User: Which surface of the HNH endonuclease does this 93-residue minibinder cover?
Target sequence: MRVHMCGQRGCHTVVPIKQRYCDVHAPLHKYIPKPVSHEQRLLYYKHYNRFERSEEATEFYSSAKWKRVREYVASRDLYTSAVSGRVIDDHDLIVDHIVPRRLCKNPLDTSNLWCLSKGEHTRKTILEQKIAEKKNGDAILKHATKKWWLKVLREKIN
Starting binder: SNETLEKFEAAFDAFVSALEASSFEPSDEGKAALEAFKGSNLDKEAFEDFKDAMMNDLLMRILSVPNEDVSDEVFELTNLLFAVLEAFREMNA

A model of the two together, with the target as the first chain:
């Protein structure tokens, strides 16, 4: 089993790689998901129905190739959110495309993959839908980088 | 240098010229990142900061108003910026 130190500054307790804090410090850092407004739910749903509800998408995400790549990326990034810098509990971890899967040349390219929590993924998906509805939206999304997404997600434009 | 450097300089000059001629006002961060890159002798980190700040400024303008109210000028600046990004990548391939 791979391990690392508890994420609390000054704590030297060893924990499993998928666990950010030891049992003493975990209660001090409980993740509280952000509420999603009715409007945000509709945007998320619109994105899902348009781009991810297809037979093609289902086959991709259930494929053995995707599952191997997903685990590689999660392990590469030490099960850590690219947005918060914190370890993501396994059930909450999403490996997502920086340039959306529908727009990238190689959906298995690991340089285009990063780790998000479910809440972070929801926020990104909502913003992707807003951008995609603009005239140049897909062209903008094709040039997305990790650093750019971090800047854009910091802006409260929803 | 070579052909890729000349292509980058042409794309960058086209973008800067269009930006200066436009009514679009970059953020203070976008302005600072542009000037830092200009002074940086093609530094990759300065370029990434310029790119990310300017793409954010243009995106915020595009998202702040209905599609029909976004000027063609703003969409043109976005496309010119994409040409700069592609040329920088080719120069550093």
């Amino acid at each position: 089993m791979r391990v690392h130190m508890c994420g609390q500054r000054g704590c030297h307790t060893v924990v499993p790689i998928k666990q950010r804090y030891c049992d003493v410090h975990a209660p001090l850092h409980k993740y509280i998901p952000k509420p999603v407004s009715h409007e945000q739910r509709l945007l998320y749903y619109k994105h899902y129905n348009r781009f991810e509800r297809s037979e093609e998408a289902t086959e991709f995400y259930s494929s053995a190739k995707w599952k191997r790549v997903r685990e590689y990326v999660a392990s590469r990034d030490l099960y850590t959110s690219a947005v918060s810098g914190r370890v993501i509990d396994d059930h909450d971890l999403i490996v997502d495309h920086i340039v959306p899967r529908r727009l990238c040349k190689n959906p298995l390219d690991t340089s285009n993959l990063w780790c998000l929590s479910k809440g972070e993924h929801t926020r990104k998906t909502i913003l992707e839908q807003k951008i995609a509805e603009k005239k140049n939206g897909d062209a903008i999304l094709k040039h997305a980088t990790k650093k750019w997404w971090l800047k854009v997600l910091r802006e409260k434009i929803n | 240098s070579n052909e890729t450097l000349e292509k980058f300089e042409a794309a960058f000059d086209a973008f800067v010229s269009a930006l200066e001629a436009s009514s679009f006002e970059p953020s203070d961060e976008g302005k600072a990142a542009l000037e830092a890159f200009k002074g940086s002798n093609l530094d990759k980190e300065a370029f990434e900061d310029f790119k990310d700040a300017m793409m954010n400024d243009l995106l915020m303008r595009i998202l702040s108003v209905p599609n029909e109210d976004v000027s063609d000028e703003v969409f043109e600046l976005t496309n010119l910026l994409f040409a700069v990004l592609e040329a920088f990548r080719e120069m550093n391939a």

Model: It covers helices and loops near the C-terminal end of the target sequence, where lysines surround a nonpolar patch formed by Ile131, Ile140 and Trp148. The binder meets it mainly with helices 3 and 4 and the loop between them. All structures and binding effects described here are computed predictions, not laboratory measurements.

User: What happens with p.Asp72Gln and p.Thr78Leu, both in binder helix 4?

Model: Predicted binding is essentially unchanged, so the starting design stays. Leu78 rests against target Ile140, which threonine only grazes, but Gln72 gives up a salt bridge to target Lys135, and binder Phe75 loses target Asn136. The gain and losses may cancel.

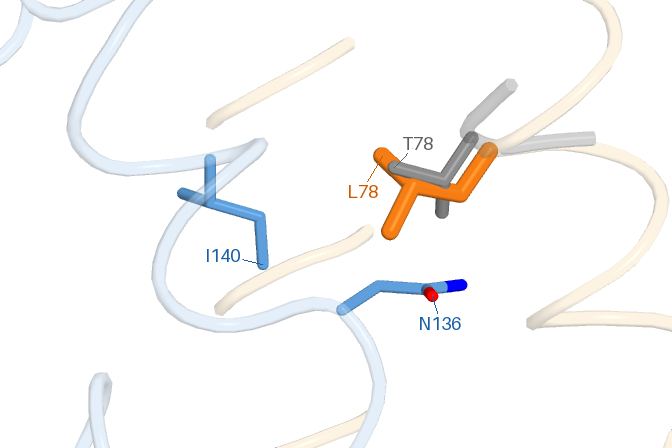
The p.Thr78Leu replacement beside target Asn136 and Ile140, with the old side chain gray, the new one orange and target residues blue. Here and below, any dashes link polar atoms that lie close in one sampled model; the text follows the consensus of the predictions, so the two can differ.

User: And p.Phe75Lys, in the same helix?

Model: This variant is predicted to bind more weakly and is dropped. Phe75 lies against target Lys135 and Asn136, whereas the new lysine cannot be placed reliably. Exchanging a ring for a positive charge beside a target lysine probably costs packing and adds repulsion.

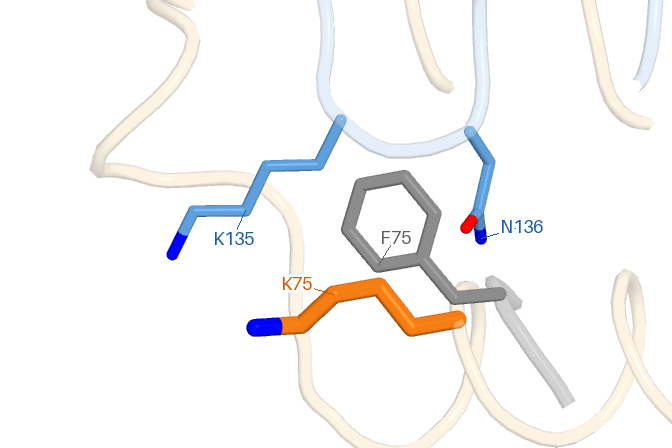
The p.Phe75Lys replacement with target Lys135 and Asn136.

User: What about p.Ala53Lys with p.Ile62Glu in helix 3?

Model: Predicted binding is reduced, and neither is kept. Ala53 hardly reaches target Lys151, while Ile62 meets target Lys134 through packing and a backbone hydrogen bond. The new arrangement is uncertain. Repulsion from Lys53 or loss of the nonpolar isoleucine could each be responsible.

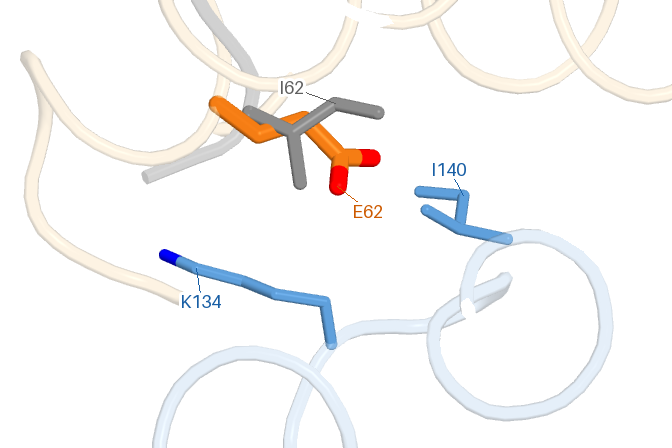
The p.Ile62Glu replacement with target Lys134 and Ile140.

User: How does p.Leu63Gln, near the end of helix 3, fare?

Model: Weaker binding is predicted, so leucine stays. Leu63 nestles among target Lys130, Ile131, Lys134 and Ile157. Glutamine has no dependable modelled position, but its polar amide presumably suits those isoleucines and the lysines' hydrocarbon stems poorly.

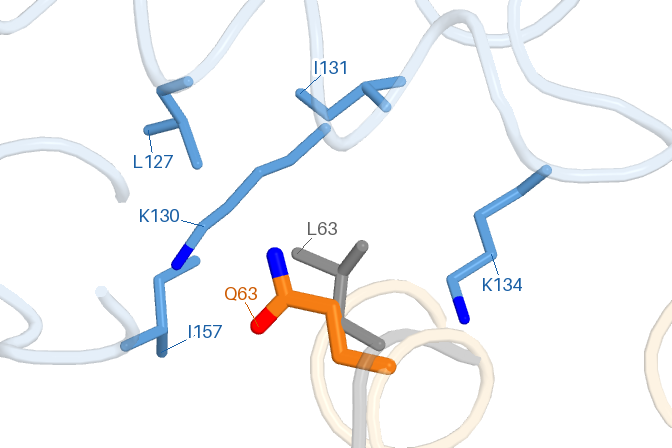
The p.Leu63Gln variant laid onto the earlier design's pose, with target Leu127, Lys130, Ile131, Lys134 and Ile157.

User: What does p.Asn67Asp do in the loop after helix 3?

Model: Predicted binding is improved, making this the best design so far. Asn67 leans on target Lys134 and hydrogen-bonds to the backbone of target Lys135. Aspartate, similar in shape but negatively charged, keeps the packing and adds a salt bridge to Lys134, the likely source of the gain. Contacts also shift elsewhere, including a new salt bridge from binder Asp52 to target Lys147.

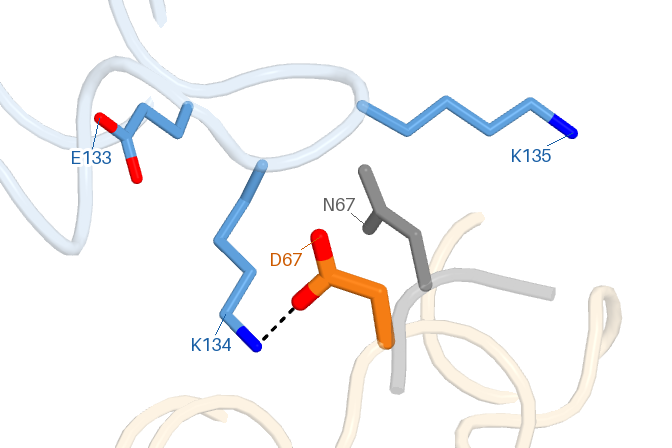
The p.Asn67Asp replacement with target Glu133, Lys134 and Lys135.

User: With Asp67 carried forward, what about p.Lys51His in helix 3?

Model: Predicted binding is about the same, and Lys51 stays. Lysine only brushes target Thr145, and histidine only brushes target His143 and Thr145. Neither engages that edge firmly, and contacts gained and lost elsewhere seem to balance.

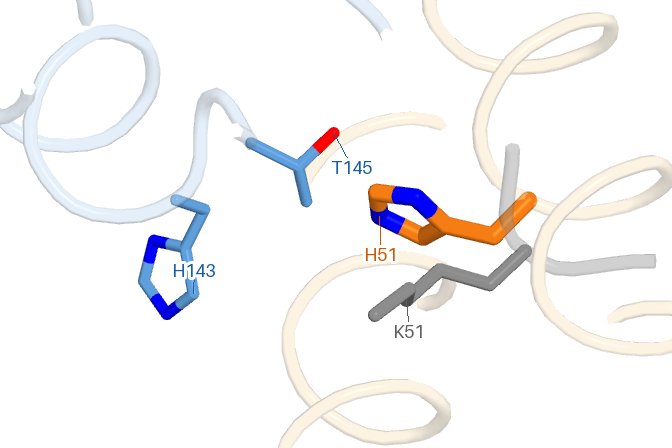
The p.Lys51His replacement with target His143 and Thr145.

User: And p.Asn56Asp in helix 3 together with p.Phe75Leu in helix 4?

Model: The pair reduces predicted binding and is set aside. Asn56 hydrogen-bonds to target Trp148 and sits against it and target Lys151, while Phe75 covers target Lys135. Neither new side chain can be located with confidence. Losing the amide, the ring or both may matter, but this variant cannot separate them.

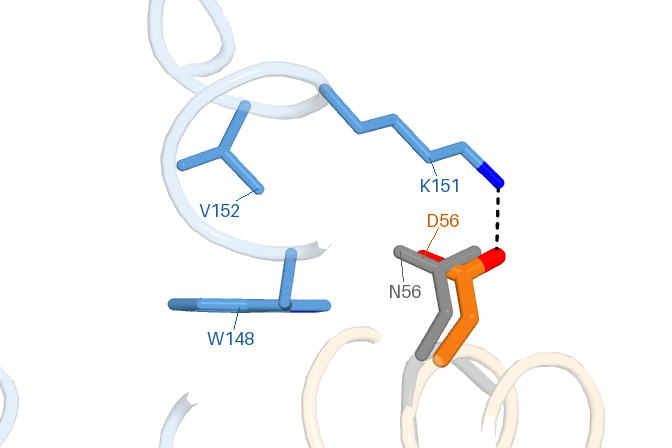
The p.Asn56Asp replacement with target Trp148, Lys151 and Val152.

User: What comes of p.Asp52Thr with p.Met55Phe, a turn apart on helix 3?

Model: This variant is predicted to bind far more tightly and becomes the best design so far. Met55 touches only target His143 in the preceding design, whereas Phe55 reaches target Ile140, His143, Ala144 and Trp148. Thr52 gives up aspartate's salt bridge to target Lys147 but lies against both Lys147 and Trp148, and binder Asp49 takes over the charge pairing. Fuller coverage of the nonpolar patch is a plausible reason, though the credit belongs to the pair.

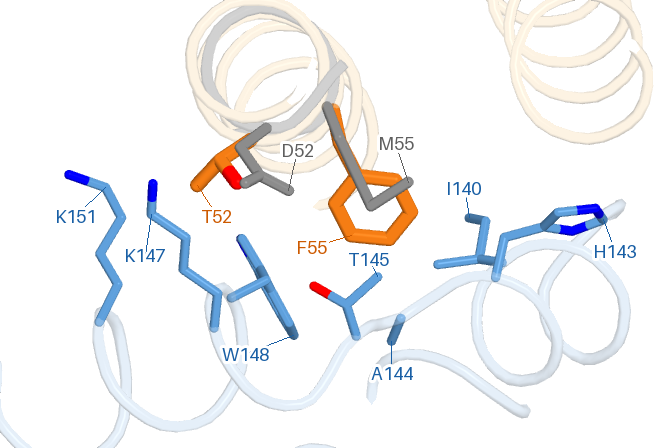
The p.Met55Phe and p.Asp52Thr replacements with target Ile140, His143, Ala144, Thr145, Lys147, Trp148 and Lys151.

User: On that design, what do p.Asp72Gln and p.Phe82Trp in helix 4 do?

Model: Predicted binding is greatly reduced, so both are discarded. Asp72 by now scarcely meets target Lys135, while Phe82 fits against target Ala139, Ile140 and His143. The variant's geometry is unresolved. Since Gln72 also appears in an earlier, neutral pair, the bulkier tryptophan is the likelier cause, although it is not tested alone.

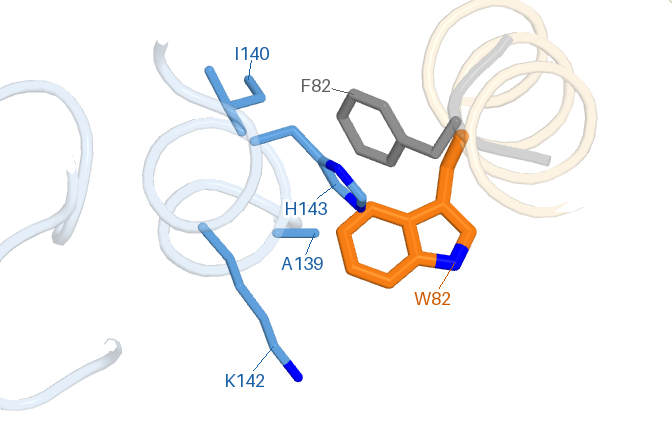
The p.Phe82Trp replacement with target Ala139, Ile140, Lys142 and His143.

User: How about p.Glu29Lys in helix 2?

Model: Much weaker binding is predicted, and glutamate stays. Glu29 makes only marginal contact with target Lys151 here, though they form a salt bridge in the starting design. Lys29 brings a positive charge close to that lysine, so repulsion is the probable cost.

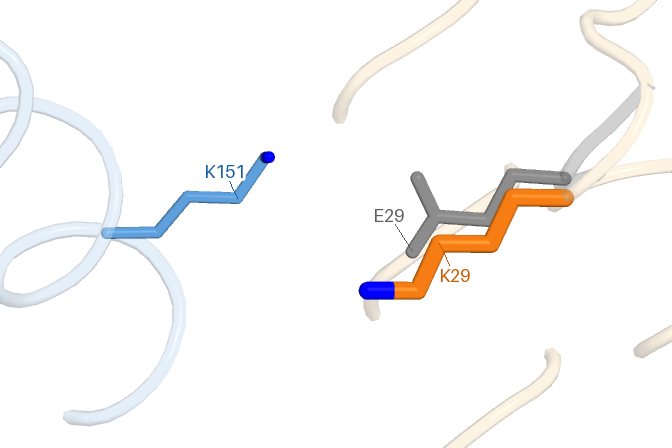
The p.Glu29Lys replacement with target Lys151.

User: What is the result of p.Leu63Gly in helix 3?

Model: Predicted binding is sharply reduced, and the variant is dropped. Leu63 contacts target Lys130, Ile131 and Lys134 in the best design so far. No trustworthy placement emerges for the variant, but glycine has no side chain to cover that surface and may also loosen the helix.

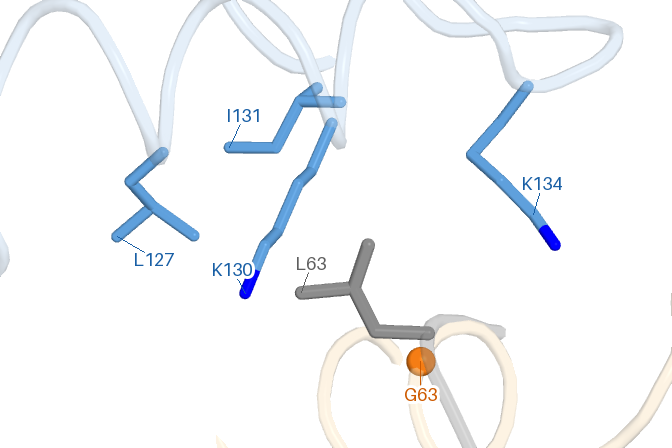
The p.Leu63Gly variant laid onto the earlier design's pose, with target Leu127, Lys130, Ile131 and Lys134.

User: And p.Phe82Ala in helix 4?

Model: It is predicted to bind far more weakly, so Phe82 remains. The ring spans target Ala139, Ile140 and His143, while alanine just grazes His143, probably leaving a gap. Other contacts rearrange too, with binder Phe55 losing target Ala144 and binder Asn56 losing target Trp148, and a few new ones apparently fail to compensate.

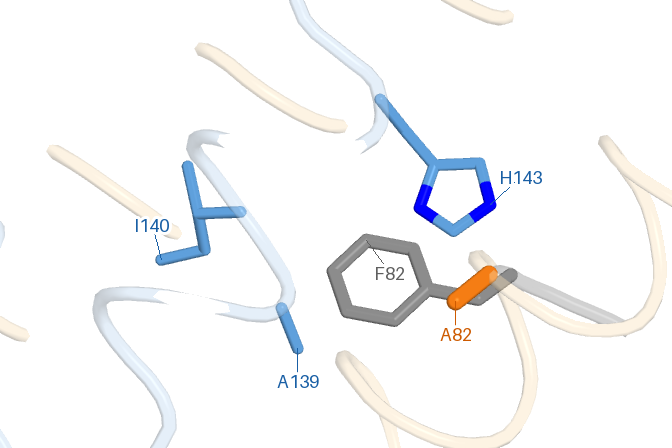
The p.Phe82Ala replacement with target Ala139, Ile140 and His143.

User: What does p.Leu63Ile do in helix 3?

Model: It leaves predicted binding roughly unchanged, and leucine is retained. Isoleucine keeps the contact with target Ile131 but not those with target Lys130 and Lys134. Taken with glutamine and glycine, this suggests that the position mainly needs nonpolar bulk against Ile131.

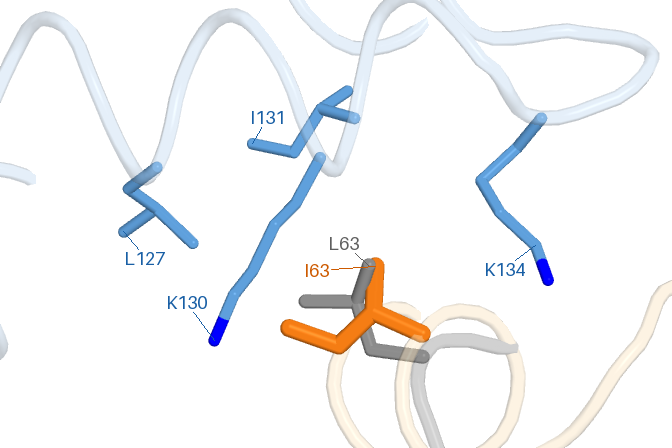
The p.Leu63Ile replacement with target Leu127, Lys130, Ile131 and Lys134.

User: What about p.Pro66Gln in the loop?

Model: Predicted binding is strongly reduced, so proline stays. Both residues merely skim target Lys134, so their own contacts do not explain the result. Proline restricts the backbone and may hold the loop in a useful shape. Farther away, binder Phe55 loses target Ile140 and Ala144, and binder Asn56 loses its hydrogen bond to target Trp148.

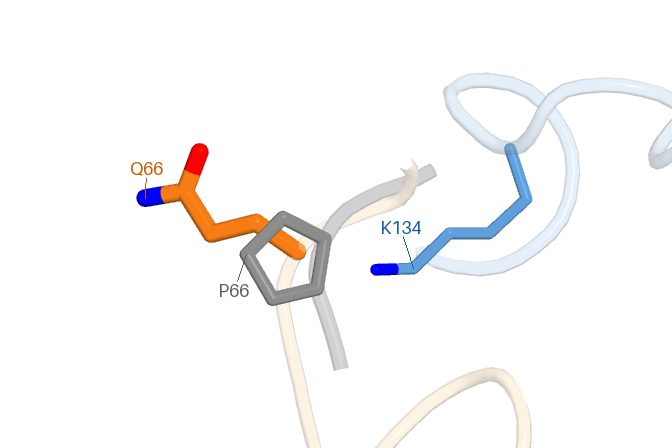
The p.Pro66Gln replacement with target Lys134.

User: How does p.Lys51Tyr in helix 3 fare?

Model: Predicted binding is greatly improved, and this becomes the best design so far. Lys51 at this stage rests on target Thr145. Tyrosine keeps that contact and adds a hydrogen bond to the backbone of target His143, while binder Leu85 also gains contact with Thr145. A rigid ring tipped with a hydroxyl may reach where the shorter histidine cannot, although histidine is tried on an earlier design.

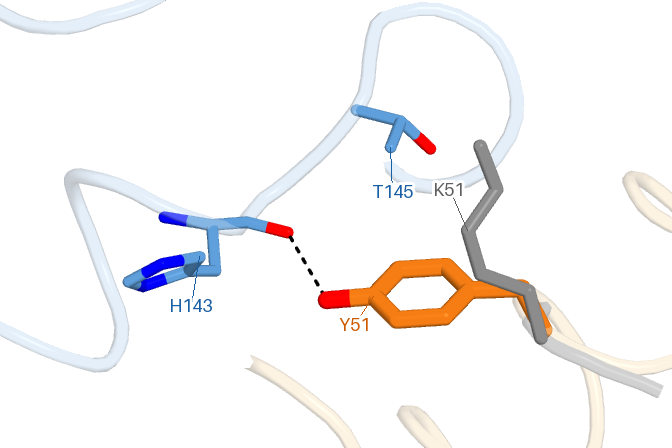
The p.Lys51Tyr replacement with target His143 and Thr145.

User: With Tyr51 in place, what about p.Thr52His next door?

Model: The variant is predicted to bind more weakly, and threonine is kept. Both side chains lie against target Lys147 and Trp148, but with histidine, binder Asn56 no longer meets target Lys151, nor binder Leu85 target Thr145. The larger residue may nudge the surfaces apart.

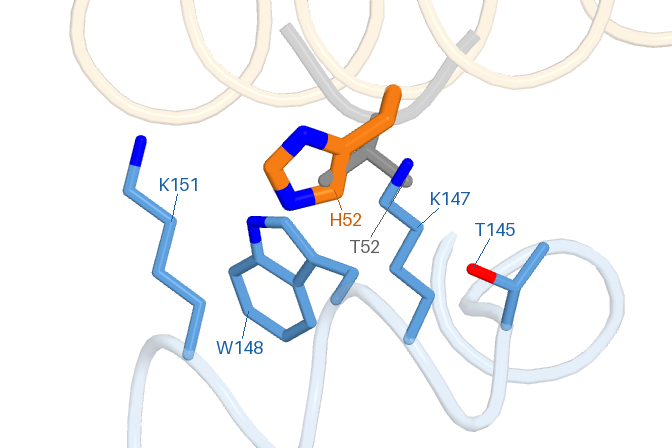
The p.Thr52His replacement with target Thr145, Lys147, Trp148 and Lys151.

User: And p.Asp49Tyr in the same helix?

Model: Predicted binding is effectively unchanged, so aspartate stays. Its salt bridge to target Lys147 disappears, and tyrosine finds no consistent partner. That bridge seems to contribute little, as is common for charge pairs exposed to water.

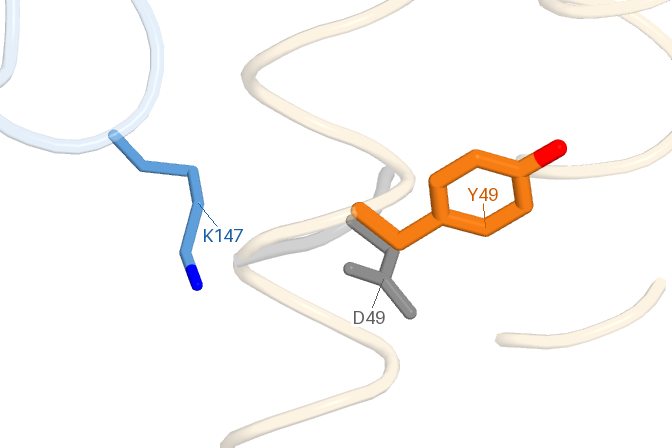
The p.Asp49Tyr replacement with target Lys147.

User: Which design is best overall?

Model: The one carrying p.Lys51Tyr, p.Asp52Thr, p.Met55Phe and p.Asn67Asp. It is predicted to bind far more tightly than the start, and its interface is modelled with confidence.
Final binder: SNETLEKFEAAFDAFVSALEASSFEPSDEGKAALEAFKGSNLDKEAFEDFYTAMFNDLLMRILSVPDEDVSDEVFELTNLLFAVLEAFREMNA

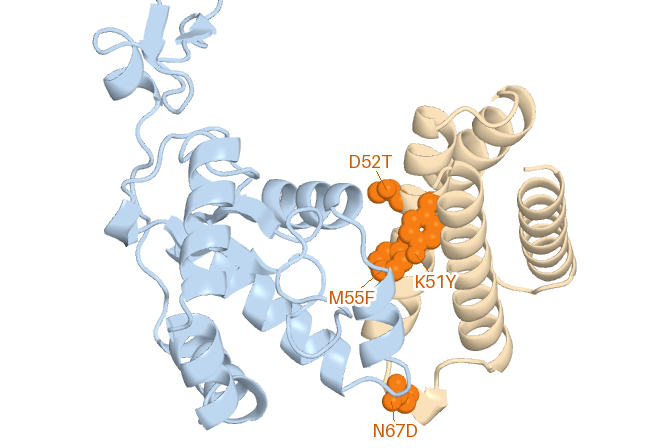
The whole final complex, with the target pale blue, the binder pale orange and side chains that differ from the start as orange spheres.

User: What does this target want from a binder?

Model: The predictions favor a closely fitted nonpolar center, with binder Phe55, Leu59, Ile62, Leu63 and Phe82 covering target Ile131, Ile140, His143 and Trp148. Phe55 does well when paired with the compact Thr52, position 63 accepts leucine or isoleucine, and position 82 prefers phenylalanine among the residues tried.

Around that center, they favor binder Tyr51 hydrogen-bonding to the target His143 backbone, Asn56 against target Trp148, and Phe75 against target Lys135. Acidic side chains suit binder positions 67 and 29, facing target Lys134 and Lys151 respectively, while the one at 49 appears dispensable. Pro66 is worth keeping in the binder's loop despite its slight contact.

They argue against lysine at binder position 29 or 75, glutamine or glycine at 63, alanine at 82, histidine at 52 and glutamine at 66. Tryptophan at 82 is also suspect, though only on the evidence of a paired replacement.